# An antibody Fv against ribosomal protein bL27

Our starting design is an antibody Fv that sits with its heavy and light chains side by side on bL27, a large ribosomal subunit protein from the Patescibacteria group.

The target: MAHKKAGGSTTLGRESESKRLGVKLQDGQYAKVGAILIRQRGTKYHPGLNVKKGKDDTLFSTIAGFVKFTTKKLLKFNGQLKDSKIVNVLPTAPIKK

The starting design: VH: QVHLQQSGAELMKPGASVKISCKATGYTFTGYAMEWVKQRPGHGLEWLGEIAPYDGTTHYNEKFKGKATFTTDTSSNTAYMQLSSLTSEDSAVYYCSRTSGYLQMDYWGQGTSVTVSS VL: DIVMTQATPSIPVTPGESVSISCRSNKSLDHEFYPAALYWFLQRPGQSPRLLIFRVSNRYSGVPDRFSGSGSGTAFTLRISRVEAADVGIYFCLQASADTNTFGAGTKLELK

The predicted pose of the binder on its target:
Amino acid sequence: MAHKKAGGSTTLGRESESKRLGVKLQDGQYAKVGAILIRQRGTKYHPGLNVKKGKDDTLFSTIAGFVKFTTKKLLKFNGQLKDSKIVNVLPTAPIKK
Amino acid sequence: QVHLQQSGAELMKPGASVKISCKATGYTFTGYAMEWVKQRPGHGLEWLGEIAPYDGTTHYNEKFKGKATFTTDTSSNTAYMQLSSLTSEDSAVYYCSRTSGYLQMDYWGQGTSVTVSS
Amino acid sequence: DIVMTQATPSIPVTPGESVSISCRSNKSLDHEFYPAALYWFLQRPGQSPRLLIFRVSNRYSGVPDRFSGSGSGTAFTLRISRVEAADVGIYFCLQASADTNTFGAGTKLELK
């Protein structure tokens, strides 16, 4: 799945591959600078440490590091706290998985 | 502290394969990515790719895919690069270097000279 | 791939002079979502490269403040004030990206 960016699959074009929704890098995976972490519509996942959100809600890494998902309670418009998923990129991998 | 010790010079015949080692000391090996860089006289530096020992993720420069293969042994804190089907174009000095966070290649090995003779 | 060009292969200098080394890319390194991943390295004769500047303008630990980096878009500069004999060597720029990292061809700094 992730290796389509190795240059072998040019028939679909990069735009169609990059627009498939979903989690692109999993917890603990190494991300290069600028790697796409999440393709989403809306903010099911929120940007955390070393992560930025583009205008189309795509989450990108700003550093070379290791993906880490966390959960945080955030206040929703209806006044309730809801567990929200945060995507972080850590500069070094944790010692234990 | 941080030190990357590479294996010694190699004299190889065309068509052979060679495996270069890079032993890391002074830091947590699985916490960082390891880069591989080629340097030929008159050709500057070329990035071959990288491996993250933590999860085994590799990224290869497309130009060297099939030529270079990266592996690690986390029990010995050692990264390896294998070059296959050697030609004279593979004669170069090869470096390992580590990467983390905002830093790219902040520590480098001493280099390993590979010479492919006809 | 992003091509990095260092148009000047060699610059002769006298100790005490200031010098600028240019690096250009064929595509903008500015990114909507993160600062440019542009780096400078020095390789002294007989040595491995060493990191000088990360992310355009940040000096790596132990690098003297007479080294500075600047630029944006497609044009980047490493400036060395008060050049010393120890600054002799080849200077490389590097861009990092999600796909491929690429180096410039290098600019050699030589004493006159």

Binder residues carry H: or L: for their chain, and target residues have no prefix. Numbering runs sequentially along each chain, not by an antibody scheme. Every structure and outcome here is a computed prediction, with no laboratory measurement behind it.

The heavy chain gathers around Tyr30 and Phe66, makes a salt bridge from H:Glu50 to Lys32, and reaches Ile63, Ala64 and the loop from Pro91 to Pro94. The light chain covers Lys32 through Gly34, along with Lys53, Gly54, Phe60 and Thr62. We compare each variant with the best design so far.

## Tyr30 and the surface from Phe60 to Ile63

We begin in CDR-H2 with H:threonine 57 to tryptophan. The threonine rests against the target's Tyr30. The modelled interaction gets much weaker, and we keep threonine. No reliable binding pose emerges, so we can only infer that the large indole finds too little room beside Tyr30.

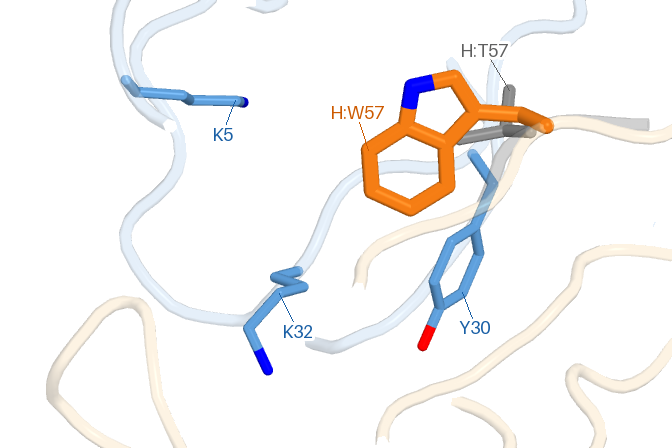
H:Threonine 57 to tryptophan, overlaid on the earlier pose near Tyr30 and Lys32, with the old side chain gray, the new one orange and target residues blue. Throughout, dashed lines are the polar contacts of just the one model drawn; the text counts only contacts that most of the models share.

In CDR-H3, H:Tyr102 lies against Ile63, and we try H:tyrosine 102 to glutamate. This variant is expected to be a far weaker binder, so tyrosine stays. The model cannot place the complex with confidence. An aromatic ring is a natural cover for isoleucine, whereas a carboxylate there probably gives up water and gets little back.

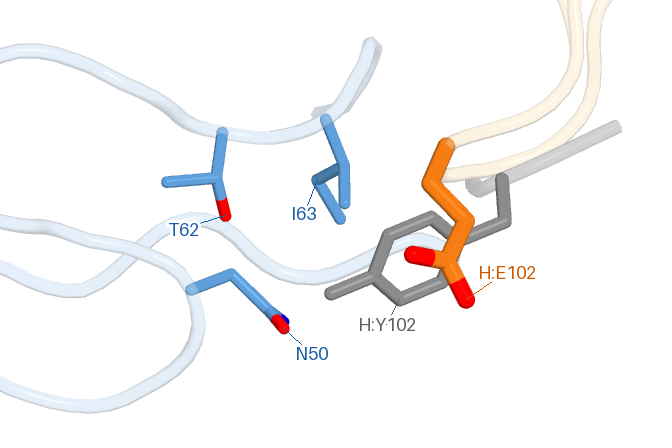
H:Tyrosine 102 to glutamate, with the target's Asn50, Thr62 and Ile63.

Over in CDR-L1, the replacement is L:tyrosine 34 to histidine, where the tyrosine spans Val33, Gly34 and Thr62. Predicted binding weakens, and we leave the change behind. Histidine keeps only the Thr62 contact. Its smaller, more polar ring seems unable to bridge the two target loops.

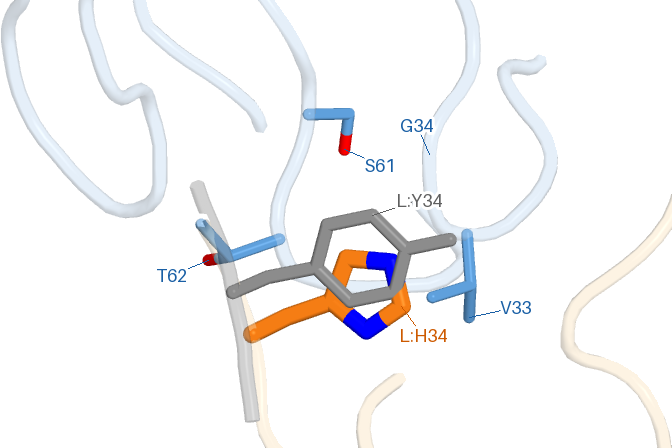
L:Tyrosine 34 to histidine, with the target's Val33, Gly34 and Thr62.

Now take H:histidine 59 to tyrosine, at a position touching Tyr30 and Lys32. The modelled interaction is essentially unchanged, and histidine remains. Tyrosine touches the same residues, although L:Phe33 loses contact with Phe60. Either ring apparently supplies the flat surface this spot can use.

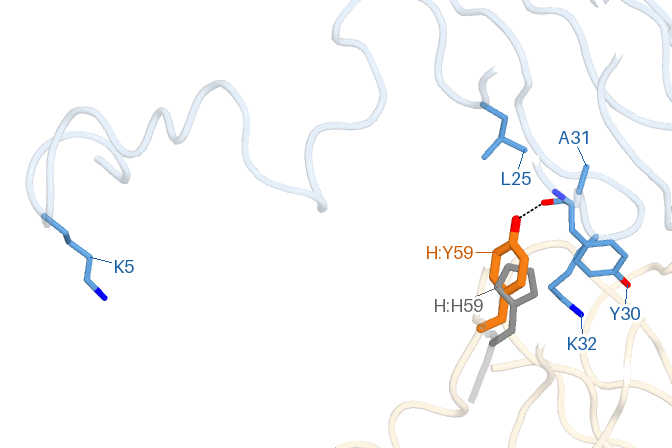
H:Histidine 59 to tyrosine, with target residues including Tyr30, Ala31 and Lys32.

L:Phe33 itself sits against Lys53, Gly54 and Phe60. What happens with L:phenylalanine 33 to histidine? Computed binding stays about level, so we keep phenylalanine. Histidine holds on to Gly54 and Phe60 and trades Lys53 for Lys52, suggesting that this patch accepts a polar ring about as readily as a nonpolar one.

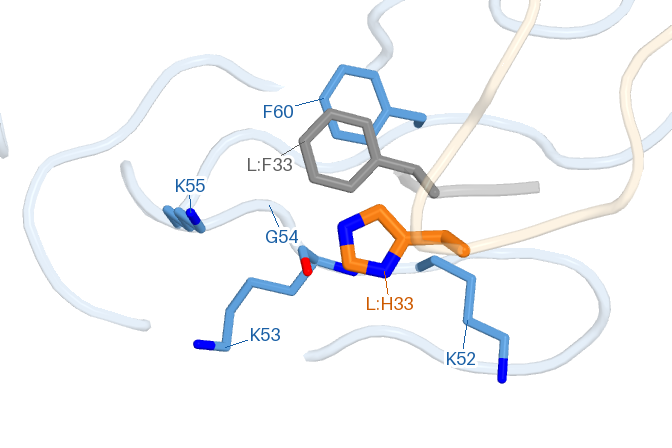
L:Phenylalanine 33 to histidine, with the target's Lys52, Lys53, Gly54 and Phe60.

## The loop from Pro91 to Ile95

H:Ser100 makes a hydrogen bond to the backbone of Pro91, and our next replacement is H:serine 100 to arginine. It is computed to be strongly unfavorable and is dropped. There is no trustworthy pose to inspect, but a long, charged side chain may not fit where a short hydroxyl approaches the target's main chain.

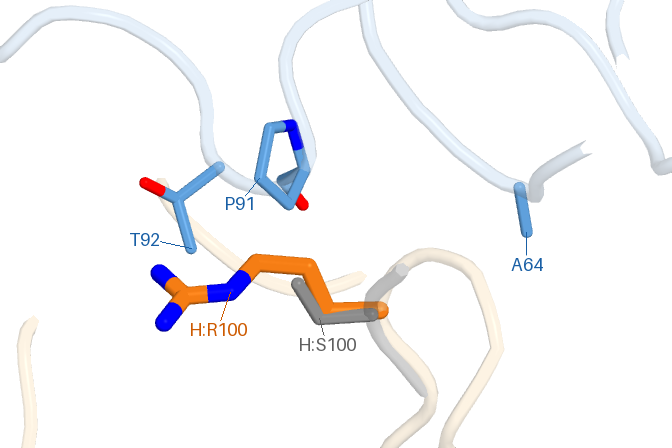
H:Serine 100 to arginine, overlaid on the earlier pose near Ala64, Pro91 and Thr92.

In CDR-H1 we try H:glycine 31 to arginine. The glycine forms a backbone-to-backbone hydrogen bond with Ala93. The modelled interaction gets stronger, and this becomes the best design so far.

Arginine keeps that bond, adds hydrogen bonds to Thr92 and the Ala93 backbone, and lies along Thr92 and Ile95. Elsewhere, H:Asp55 meets Gln29 and L:Ala37 meets Val33, while H:Ser100 loses its bond to Pro91. The likely benefit is that arginine offers both a hydrocarbon stem for packing and a tip that donates hydrogen bonds, where glycine has no side chain at all.

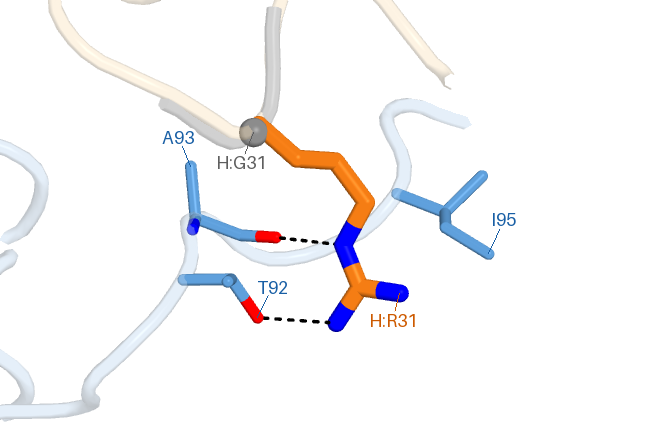
H:Glycine 31 to arginine, with the target's Thr92, Ala93 and Ile95.

## The segment from Gly28 to Lys32

With H:Arg31 in place, we return to H:threonine 57 to tryptophan, the threonine still resting on Tyr30. Again we get what is expected to be a much weaker binder, and we discard it. The pose is again uncertain, and the arginine presumably does nothing to relieve crowding here.

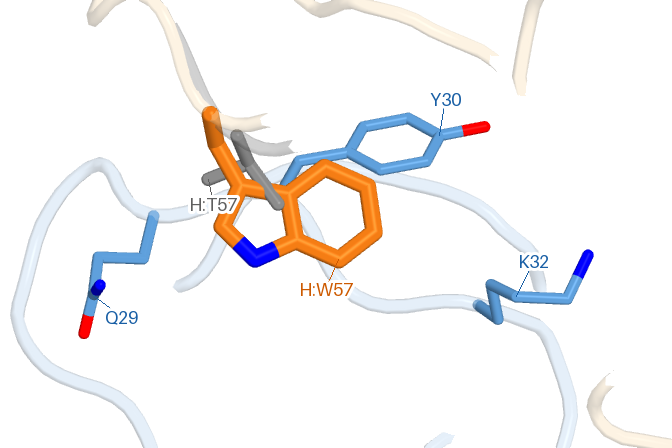
H:Threonine 57 to tryptophan, with the target's Gln29, Tyr30 and Lys32.

In CDR-L3, L:Asn101 forms a hydrogen bond with Lys32, and we change L:asparagine 101 to serine. The replacement is computed to be unfavorable, so asparagine stays. Serine only grazes Lys32, probably because it is too short to stand in for the amide. Farther off, L:His31 picks up Phe60, while H:Asp55 loses its Gln29 contact and a hydrogen bond to the Tyr30 backbone.

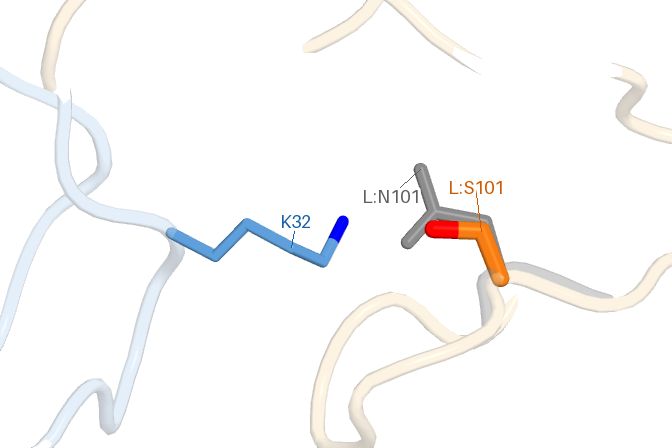
L:Asparagine 101 to serine, with the target's Lys32.

The best design so far still has those H:Asp55 contacts with Gln29 and the Tyr30 backbone. From it we make H:aspartate 55 to serine. This variant is expected to be a stronger binder, and we carry it forward together with H:Arg31.

Serine bonds to the backbone of Gly28 instead, and nearby H:Thr57 gains a hydrogen bond to the Tyr30 backbone. A small, neutral hydroxyl can donate or accept a hydrogen bond and costs less to bury than a carboxylate. That may let CDR-H2 settle more comfortably along this strand.

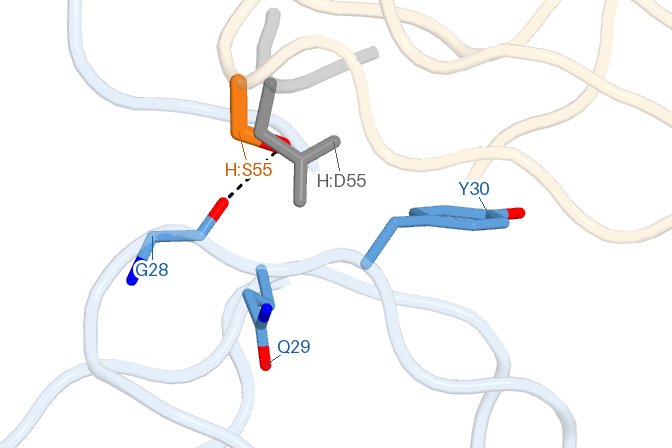
H:Aspartate 55 to serine, with the target's Gly28, Gln29 and Tyr30.

H:Thr57 now both touches Tyr30 and bonds to its backbone. In this setting we test H:threonine 57 to tryptophan once more. The modelled interaction weakens sharply, and threonine is retained. With no dependable pose, bulk remains the simplest explanation across all three backgrounds, and here the new hydrogen bond may be forfeited too.

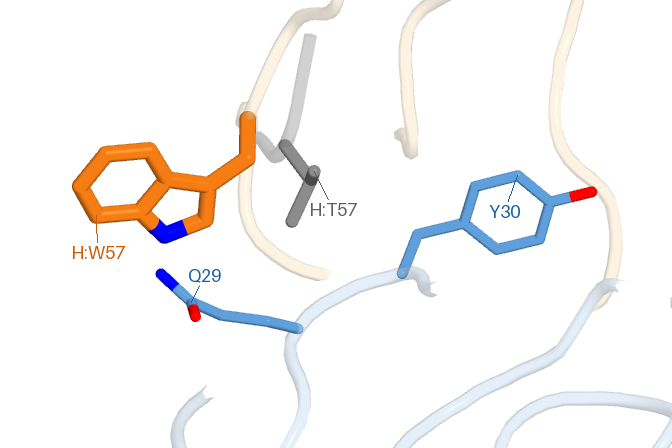
H:Threonine 57 to tryptophan, overlaid on the earlier pose near Gln29 and Tyr30.

## Around Pro91, Lys32 and Phe66

H:Gly101, initially paired with Ala64, now makes its backbone-to-backbone hydrogen bond with Pro91. We replace it, H:glycine 101 to isoleucine. The change is computed to be highly unfavorable, and glycine stays. The model finds no convincing placement. Glycine lets main chains come close and allows unusual backbone angles, and a branched side chain could interfere with either.

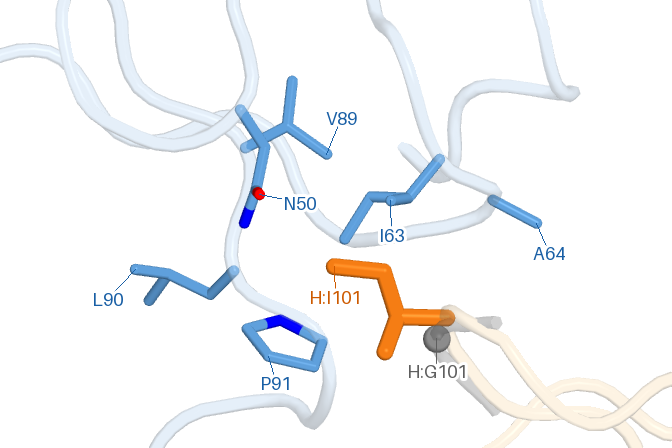
H:Glycine 101 to isoleucine, overlaid on the earlier pose near Ile63, Ala64, Leu90 and Pro91.

Next comes L:aspartate 99 to serine, at a residue that only brushes Lys32. Predicted binding hardly moves, so we keep aspartate. Serine is just as marginal a contact. Opposite charges near each other need not form a useful salt bridge, and this aspartate seems to contribute little.

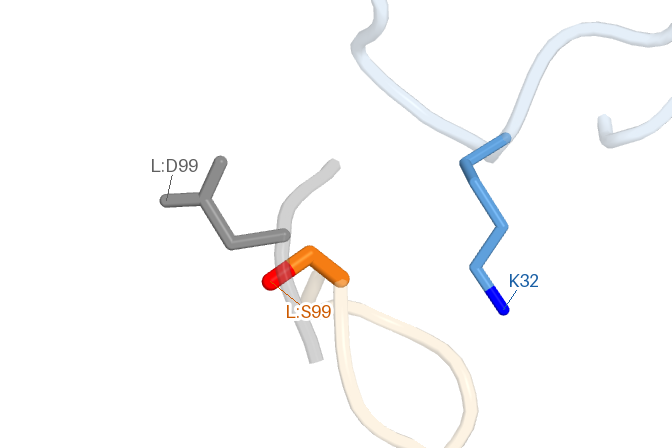
L:Aspartate 99 to serine, with the target's Lys32.

H:Ala52 nestles against Tyr30 and Phe66, and we try H:alanine 52 to tryptophan. We get what is expected to be a far weaker binder, and alanine remains. No clear pose is predicted. A methyl group may already fill the space by these aromatic residues, so that an indole would push the partners apart.

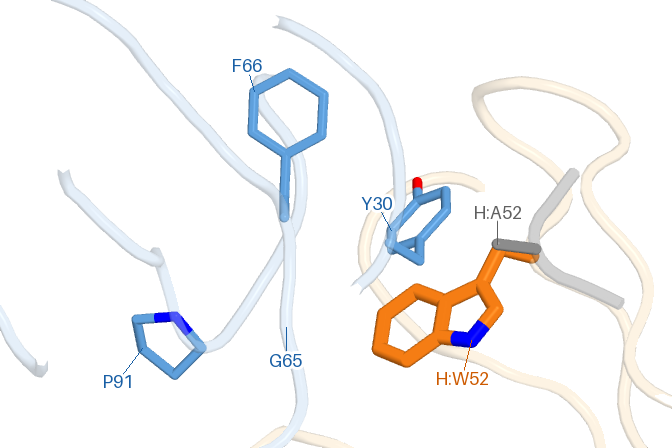
H:Alanine 52 to tryptophan, with the target's Tyr30, Gly65, Phe66 and Pro91.

L:Ala98 starts out with a backbone bond to Val33, but in the best design so far it merely skims Lys32. With L:alanine 98 to histidine, the modelled interaction holds roughly steady, and we stay with alanine. Histidine also makes only glancing contact with Lys32, so its ring probably has little to engage.

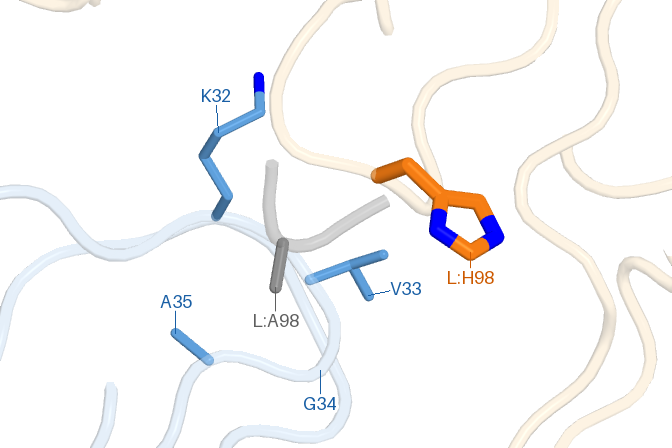
L:Alanine 98 to histidine, with the target's Lys32, Val33 and Gly34.

Back in CDR-H1, H:Tyr32 leans on Thr92, and the replacement is H:tyrosine 32 to tryptophan. The modelled interaction gets weaker, so tyrosine is kept. Tryptophan makes only faint contact with Phe66 and Thr92. The larger ring apparently cannot reproduce the way tyrosine sits against the threonine.

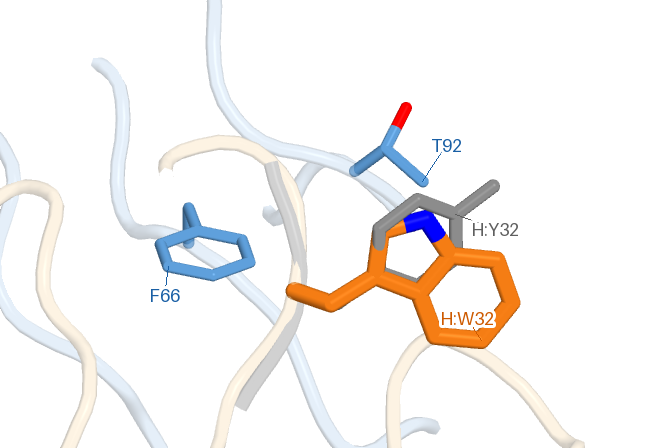
H:Tyrosine 32 to tryptophan, with the target's Phe66 and Thr92.

## The whole interface

The best design overall carries H:glycine 31 to arginine and H:aspartate 55 to serine. It is expected to be a much stronger binder than the starting design, although confidence in its modelled interface is only moderate.

Its sequence: VH: QVHLQQSGAELMKPGASVKISCKATGYTFTRYAMEWVKQRPGHGLEWLGEIAPYSGTTHYNEKFKGKATFTTDTSSNTAYMQLSSLTSEDSAVYYCSRTSGYLQMDYWGQGTSVTVSS VL: DIVMTQATPSIPVTPGESVSISCRSNKSLDHEFYPAALYWFLQRPGQSPRLLIFRVSNRYSGVPDRFSGSGSGTAFTLRISRVEAADVGIYFCLQASADTNTFGAGTKLELK

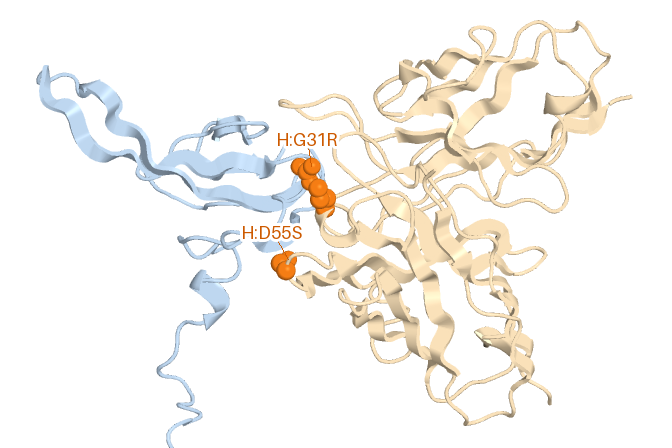
The whole final complex, with the target pale blue, the binder pale orange and the side chains that differ from the start as orange spheres.

So what does bL27 want from a binder? Around Tyr30 and Phe66, the predictions favor compact side chains: alanine at H:52, and serine at H:55 and threonine at H:57, which bond to the target's backbone. Along Thr92 to Ile95 they favor the reach and hydrogen bonding of arginine at H:31, with tyrosine beside it at H:32. In CDR-H3 they favor serine at H:100, glycine at H:101 next to Pro91, and tyrosine at H:102 over Ile63.

On the light chain, the predictions prefer tyrosine at L:34, spanning Val33, Gly34 and Thr62, and asparagine at L:101, bonded to Lys32. The H:Glu50 salt bridge, the broad contact of H:Tyr54 and the bond from L:Arg55 to the Thr62 backbone all persist, but no variant tests them. H:59 and L:33 accept the alternative rings tried, and L:98 and L:99 appear to matter little.

The predictions argue against tryptophan at H:32, H:52 or H:57, bulk at H:100 or H:101, a carboxylate against Ile63, and shorter side chains at L:34 or L:101. They favor added size where the new side chain can lie along the target and bond to it, and small residues where the two surfaces already meet closely.